# Side-chain changes in a nanobody against a phage P1-related protein

The target was a bacterial phage P1-related protein.

Target sequence: MNEATDWLPPLVLFRDYDGDWDRYLNALYGWFKQDFIDSKPVFQGKRLGLKRHPLTHGKEATFWHMISEGKDEASRTPDFRRCERIRWPRPVIEHNEAPKVKWWVSVKRNENRIHIWLEDEDYIVVLADRKGFLLPWTAFLITREHTRRKLRKEYEAYWKNRPQKG

Starting nanobody sequence: EVQLVESGGGLVQPGGSLTLSCAASGFIVSRDIMAWYRQAPGKKRELVAGIDTDLNPDYMDSVKGRFTISRDNAKNSVYLQMNSLRAEDTAVYYCAAIVKRSDILIVYWGQGTLVTVSS

Structure prediction before any mutation:
């Protein structure tokens, strides 16, 4: 029994919906609503908001960021690894100080980005910090070693001169 | 106009191999989810394998380890390599694309290619 990650929900698999994309997308959105709309997660005392626009199929921009890759809102397409883990961002955010979880802040394009890395699963959640409001920005699996090394360097740099459990 | 044309089906003995091809026109396969489905006589159409924009595959359990889905962006094509074929793999195989058009997702289907596994 792996007690350190017993809070991770099961994957939501496309094949369990018989390849019916509409049913699958509706199920993914149902979990997203439950985890981010019907209640709002808190990261270290800060309330999470939600990027709503642009709406696509009546669904919020944050939802599409969570299940797809791409920089252009109109051309984003879902990817299975993100879709399957639709339920993972909420508990990863809530367990950000659990022993297996690493978190840090980096600056990207004049915006603070909070990274929450479940290292054993190679899974990372990114939040954007908008002056006291945190927005779930993206979440994905780390599949390349150079990305893992870059993220580990960022983590180490952030904590180099900071108390880690103070 | 989106079109999907399957090829590569045929008669093969059990244990044999076959490669199905799906040539796409009217869209770029690298931007969409592509999938193979199959329908055996008297059965419902079922998902066989899918591949997303990051080349992450998803396989039904009965074909995992025997079938490989892949994509060739230069040829705007998707493939299904089928190894260790069994009689229960006999079906019409369909290529499908899940294509995003501005505000909706649309599924496009090919016409199918028959695979028969028989001695």
């Amino acid at each position: 029994m792996n007690e350190a990650t017993d809070w991770l929900p099961p994957l939501v698999l496309f094949r369990d919906y018989d390849g019916d994309w509409d049913r699958y997308l509706n199920a993914l959105y149902g979990w997203f609503k439950q985890d981010f709309i019907d209640s709002k997660p808190v990261f270290q005392g800060k309330r999470l908001g939600l990027k709503r626009h642009p709406l696509t199929h009546g669904k919020e921009a944050t939802f599409w960021h969570m299940i797809s890759e791409g920089k252009d809102e109109a051309s984003r397409t879902p990817d299975f690894r993100r879709c399957e883990r639709i339920r993972w961002p909420r508990p990863v955010i809530e367990h950000n100080e659990a022993p297996k979880v690493k978190w840090w802040v980096s600056v990207k394009r004049n915006e603070n980005r909070i990274h929450i890395w479940l290292e054993d699963e190679d899974y990372i959640v990114v939040l954007a910090d908008r002056k006291g409001f945190l927005l779930p920005w993206t979440a994905f699996l780390i599949t390349r070693e150079h990305t893992r090394r870059k993220l580990r360097k960022e983590y180490e740099a952030y904590w180099k001169n900071r108390p880690q459990k103070g | 106009e989106v079109q999907l044309v399957e090829s590569g089906g045929g008669l093969v003995q059990p244990g044999g191999s076959l490669t199905l091809s799906c040539a796409a026109s009217g869209f770029i396969v690298s931007r969409d989810i592509m999938a193979w489905y199959r329908q055996a006589p008297g059965k419902k159409r079922e998902l066989v394998a899918g591949i997303d924009t990051d080349l992450n595959p998803d396989y039904m359990d009965s074909v995992k380890g025997r079938f490989t889905i892949s994509r060739d962006n230069a040829k705007n094509s998707v493939y299904l390599q089928m190894n260790s074929l069994r009689a229960e793999d006999t079906a019409v195989y369909y290529c499908a694309a899940i294509v995003k058009r501005s505000d909706i997702l649309i599924v496009y289907w090919g016409q199918g290619t028959l695979v028969t596994v028989s001695s």

Every structure and every verdict on binding here came from prediction, not measurement.

## Step 1: Ile33Phe

Adding Ile33Phe to the binder's CDR1 was predicted to weaken binding. The change replaced a branched aliphatic side chain with a larger aromatic ring, but neither version could be placed reliably on the target, so no contact explained the loss. The starting design remained the incumbent.

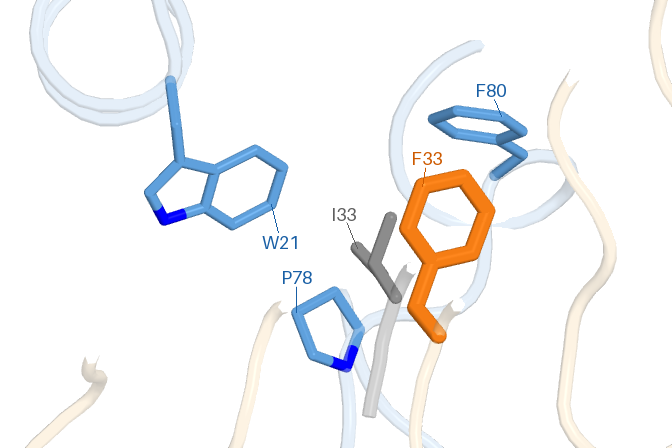
Ile33Phe, with the old side chain in gray, the new one in orange, and target residues Trp21, Pro78 and Phe80 in blue. The close-ups each come from a single predicted structure, whose polar contacts are dashed; the text counts only contacts that most of the models share.

## Step 2: Tyr59Trp and Leu105Ile

The mutant carrying Tyr59Trp in CDR2 and Leu105Ile in CDR3 was expected to bind much as the incumbent did. One position stayed aromatic and the other aliphatic, and the binding mode remained uncertain. Neither change was kept.

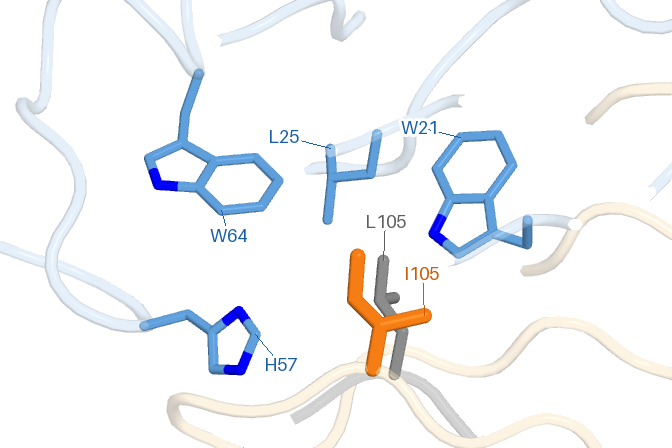
Leu105Ile, shown with target residues Trp21, Leu25, His57 and Trp64.

## Step 3: Asp52Glu and Ser102Asn

With Asp52Glu in CDR2 and Ser102Asn in CDR3, predicted binding suffered. Both changes enlarged a polar side chain without altering its charge. There was no trustworthy complex from which to assign the loss to either, and both were dropped.

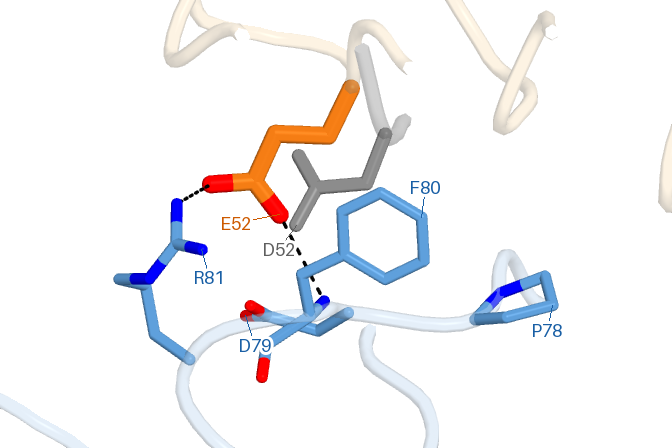
Asp52Glu, shown with target residues Pro78, Asp79, Phe80 and Arg81.

## Step 4: Tyr59Phe and Asp103Glu

For Tyr59Phe and Asp103Glu, the calculation suggested little effect on affinity. Removing a hydroxyl in CDR2 and lengthening an acid in CDR3 left the nanobody's placement unresolved, and the incumbent stood.

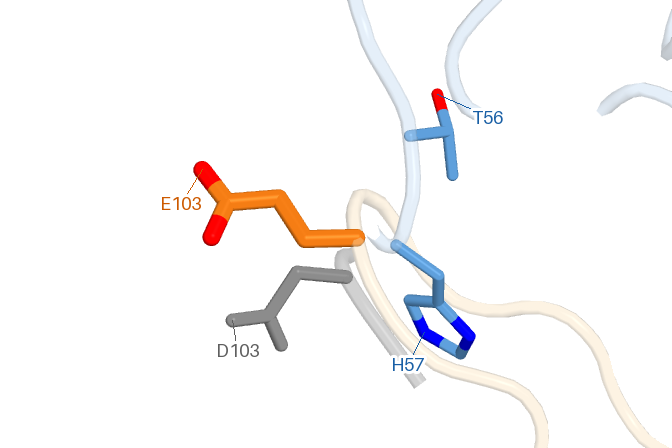
Asp103Glu, shown with target residues Thr56 and His57.

## Step 5: Gly50Leu and Tyr59Leu

Introducing Gly50Leu and Tyr59Leu into CDR2 made essentially no difference to modelled binding. One leucine added bulk and the other replaced a ring, yet there was still no dependable interface to inspect. Neither was carried forward.

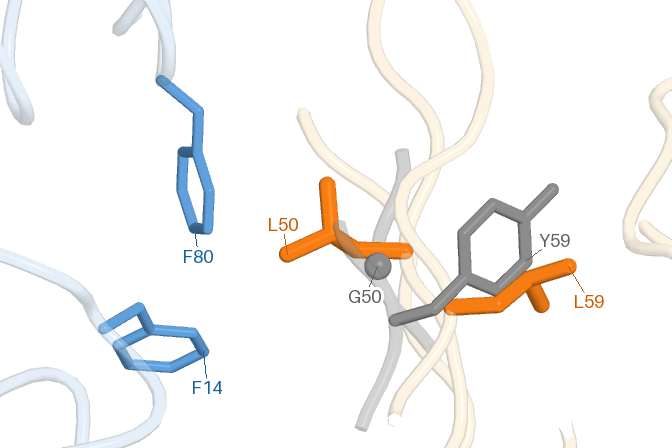
Gly50Leu and Tyr59Leu, shown with target residues Phe14 and Phe80.

## Step 6: Leu105Trp

The Leu105Trp mutant was predicted to bind far more tightly than the incumbent. With leucine at this CDR3 position the nanobody had no well-defined orientation; with tryptophan it had one, and the indole lay against target Trp21 and Pro78.

Aromatic and proline rings both make good partners for a broad, flat side chain, so the indole probably supplied an anchor that neither leucine nor the isoleucine of step 2 could. This design became the incumbent.

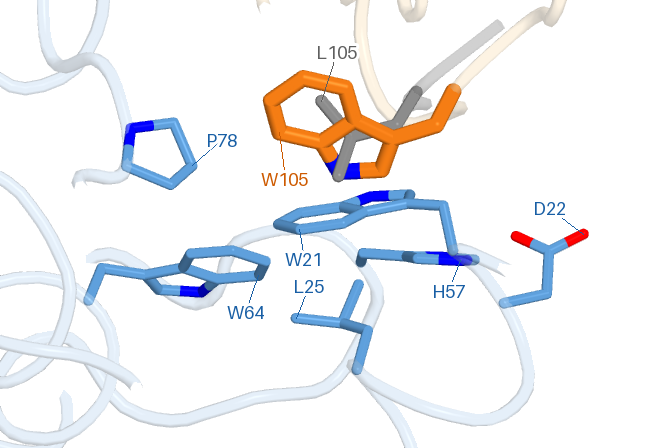
Leu105Trp, shown with target residues including Trp21, His57, Trp64 and Pro78.

## Step 7: Asp58Arg and Asp103Gly

With Asp58Arg and Asp103Gly, computed binding suffered badly, and the complex lost its definition. In the incumbent, CDR2 Asp58 had rested against target Arg15 and Phe80, making a salt bridge to Arg15 and a hydrogen bond to its backbone, though it also lay near the acidic target Glu84. Binder Asp103 had contacted target His57 and hydrogen-bonded to it through its own backbone.

An arginine facing target Arg15 would plausibly be repelled, and glycine might have loosened CDR3. Their effects could not be separated, and both were discarded.

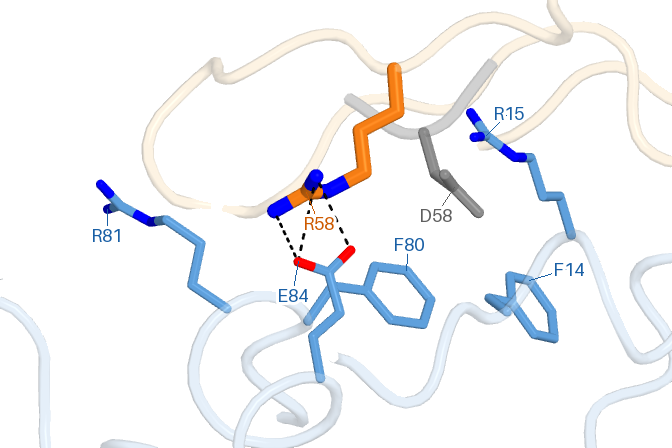
Asp58Arg, shown with target residues Phe14, Arg15, Phe80, Arg81 and Glu84.

## Step 8: Ile98Leu and Trp105Asn

For Ile98Leu and Trp105Asn, both in CDR3, the prediction pointed to a loss of affinity. Leu98 kept isoleucine's contact with target Trp21 and also reached Phe14. Asn105 hydrogen-bonded to target Asp22 but gave up the indole's packing against Trp21 and Pro78.

Elsewhere, the backbone of binder Arg31 gained a hydrogen bond to target Thr77, while the bonds from binder Thr53 and Asp103 to target Thr77 and His57 disappeared. The lost aromatic surface seemed the likeliest cause, although the pairing left that unproven. The incumbent stayed.

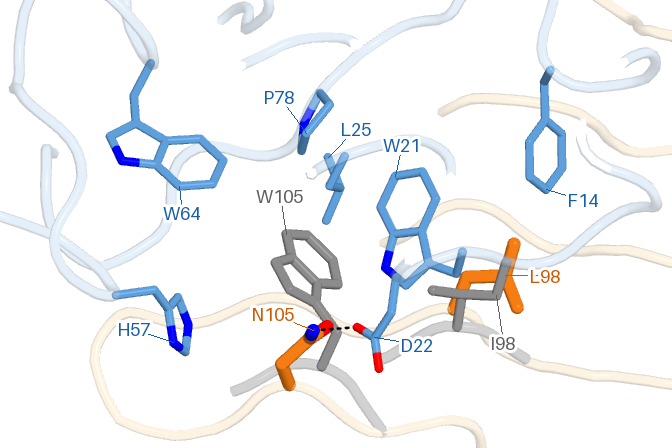
Trp105Asn and Ile98Leu, shown with target residues including Phe14, Trp21, Asp22 and Pro78.

## Step 9: Ile33Leu and Ile51Tyr

Adding Ile33Leu and Ile51Tyr was expected to make binding much weaker, and no convincing complex remained. Binder Ile33 had sat against target Trp21 and Phe80, whereas Ile51 in CDR2 had only grazed Phe80. Leucine's different branching may have fitted those rings poorly, or the bulky tyrosine may have disturbed CDR2. Neither was retained.

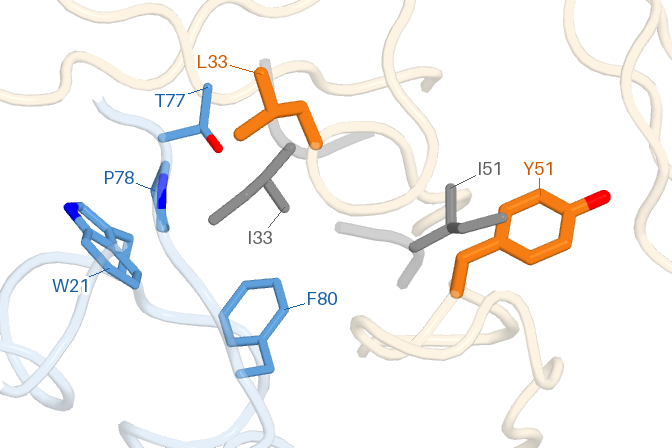
Ile33Leu and Ile51Tyr, shown with target residues Trp21, Thr77, Pro78 and Phe80.

## Step 10: Thr53Lys and Ile98Glu

The mutant with Thr53Lys and Ile98Glu was predicted to bind far less tightly than the incumbent, and could not be positioned with any certainty. Thr53 in CDR2 had touched and hydrogen-bonded to target Thr77, while binder Ile98 had leaned on target Trp21. Putting a carboxylate into that nonpolar contact would probably carry a desolvation cost, though the long lysine could also have contributed. Both were dropped.

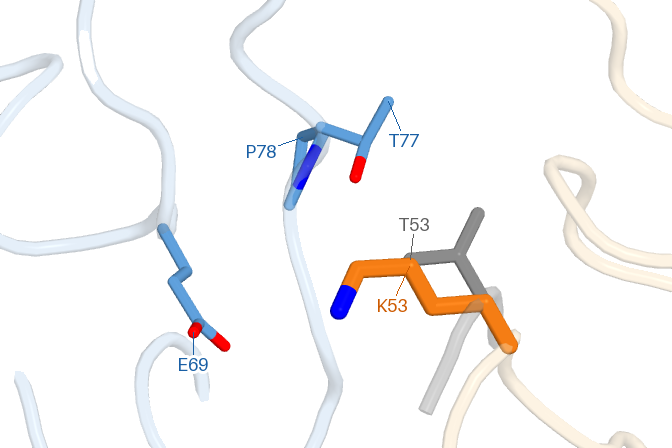
Thr53Lys, shown with target residues Glu69, Thr77 and Pro78.

## Step 11: Thr53Tyr and Ile98Val

With Thr53Tyr and Ile98Val, modelled binding was largely unaffected. Tyr53 traded threonine's hydrogen bond to target Thr77 for bonds to Glu69 and Asp79, and lay along Thr77, Pro78 and Asp79. The smaller Val98 still reached target Trp21.

Binder Asp58 also gained a hydrogen bond to the backbone of target Phe14, and binder Asp54 was no longer close to target Asp79. The contacts did not explain why these apparent gains brought no net benefit, and the incumbent held.

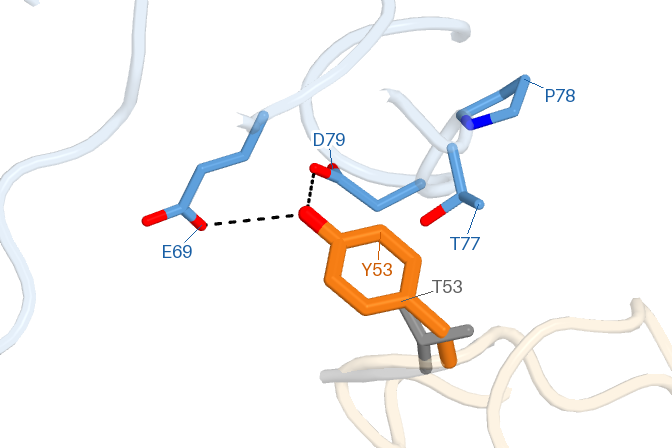
Thr53Tyr, shown with target residues Glu69, Thr77, Pro78 and Asp79.

## Step 12: Ile33Val

For Ile33Val, the calculation indicated a large loss of affinity. Valine kept isoleucine's contact with target Phe80 but touched Pro78 in place of Trp21. Binder Asp52 also lost its packing against target Asp79 and Phe80 and its hydrogen bond to the Phe80 backbone.

New contacts from binder Trp105 to target Trp64 and Ile67, and a hydrogen bond from binder Lys100 to the backbone of target Glu73, did not compensate. Since phenylalanine had also fared worse here, as had leucine in a pair, isoleucine's particular shape appeared to matter for seating the nanobody. Ile33 stayed.

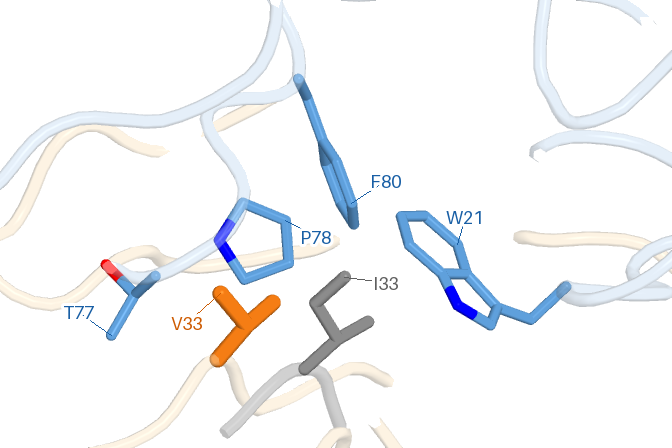
Ile33Val, shown with target residues Trp21, Thr77, Pro78 and Phe80.

## Step 13: Asp54Asn and Asp58Glu

Introducing Asp54Asn and Asp58Glu into CDR2 was predicted to tighten binding. Asp54 had faced the like charges of target Glu69 and Asp79, whereas the neutral Asn54 hydrogen-bonded to both. Glu58 lost aspartate's hydrogen bond to the target Arg15 backbone but formed salt bridges with both Arg15 and Arg81, still touching Phe80 and still near Glu84. Binder Asn56 gained a hydrogen bond to target Asp79, while binder Asp52 stopped packing against that residue.

Relief of repulsion and the longer reach of glutamate were both plausible contributors. The pair went forward in the new incumbent.

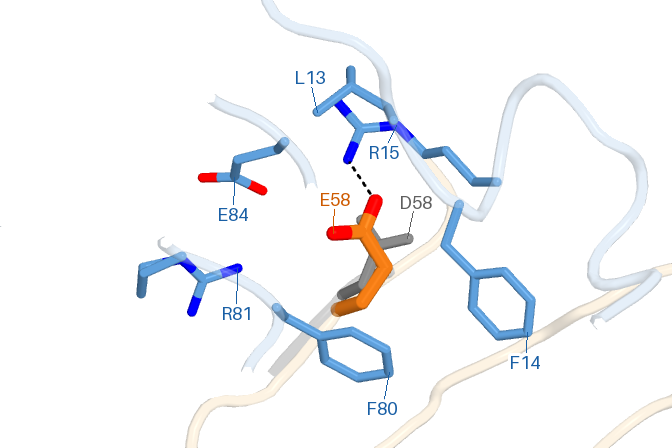
Asp58Glu, shown with target residues including Arg15, Phe80, Arg81 and Glu84.

## Step 14: Pro57Thr and Glu58Val

The mutant with Pro57Thr and Glu58Val in CDR2 was expected to bind more tightly than the incumbent. Thr57 made a backbone hydrogen bond to target Arg81, as proline had. Val58 stayed against target Phe80, giving up the salt bridges but also removing an acid from beside Glu84. In CDR3, the backbone of Ile104 gained a hydrogen bond to target His57.

The salt bridges were apparently dispensable in this setting, perhaps because desolvation and repulsion had offset their value. Replacing proline may equally have let the backbone settle. This design took over as the incumbent.

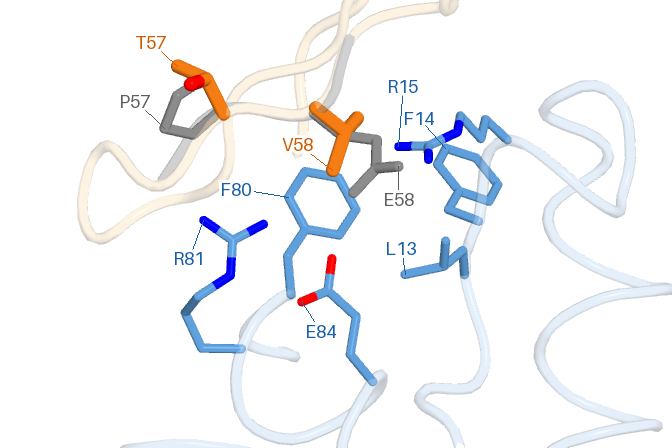
Glu58Val and Pro57Thr, shown with target residues including Arg15, Phe80, Arg81 and Glu84.

## Step 15: Thr53Ala

With Thr53Ala, predicted binding scarcely moved. Alanine still touched target Thr77 but lacked threonine's hydrogen bond to it, suggesting that the bond contributed little. The incumbent kept its threonine.

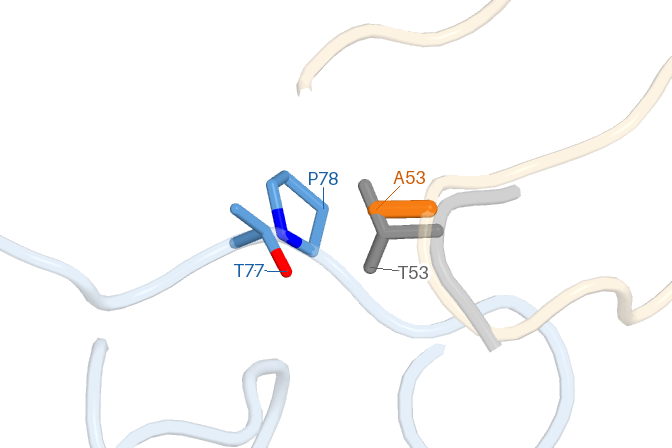
Thr53Ala, shown with target residues Thr77 and Pro78.

## What the predictions favored

The best design was that of step 14, which differed from the start by Asp54Asn, Pro57Thr, Asp58Val and Leu105Trp. Its interface was modelled with confidence, and its predicted binding was far stronger than the starting design's.

Final sequence: EVQLVESGGGLVQPGGSLTLSCAASGFIVSRDIMAWYRQAPGKKRELVAGIDTNLNTVYMDSVKGRFTISRDNAKNSVYLQMNSLRAEDTAVYYCAAIVKRSDIWIVYWGQGTLVTVSS

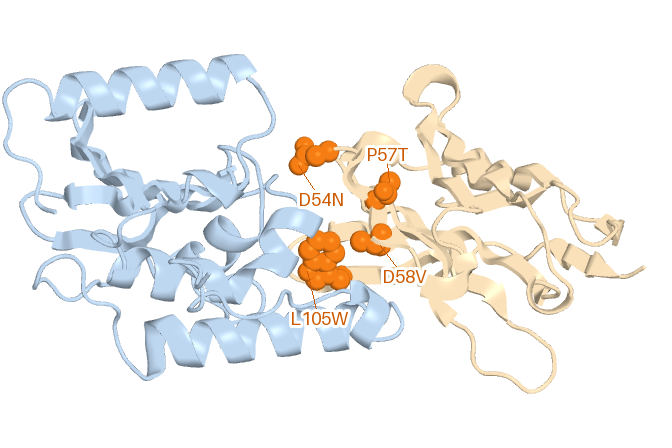
The final complex, with the target in pale blue, the binder in pale orange and the side chains that differ from the start as orange spheres.

The predictions favored closely fitted nonpolar packing against target Trp21, Pro78 and Phe80. The clearest preferences in the binder were tryptophan at 105 and isoleucine at 33, supported by an aliphatic residue at 98. Framework Tyr37, Leu47 and Asp61, never varied, extended the interface over target Phe14, Arg15 and Gly19, while the CDR3 backbone at 103 and 104 held target His57.

Around that core, they favored a neutral hydrogen-bond donor at binder position 54, facing target Glu69 and Asp79, along with threonine at 57 and a small hydrophobe at 58, although these preferences came from paired changes. Position 53 tolerated neutral side chains of quite different sizes. The changes to avoid were reshaping Ile33 or giving up the ring at 105 and, less certainly, placing a positive charge at 53 or 58, an acid at 98 or glycine at 103.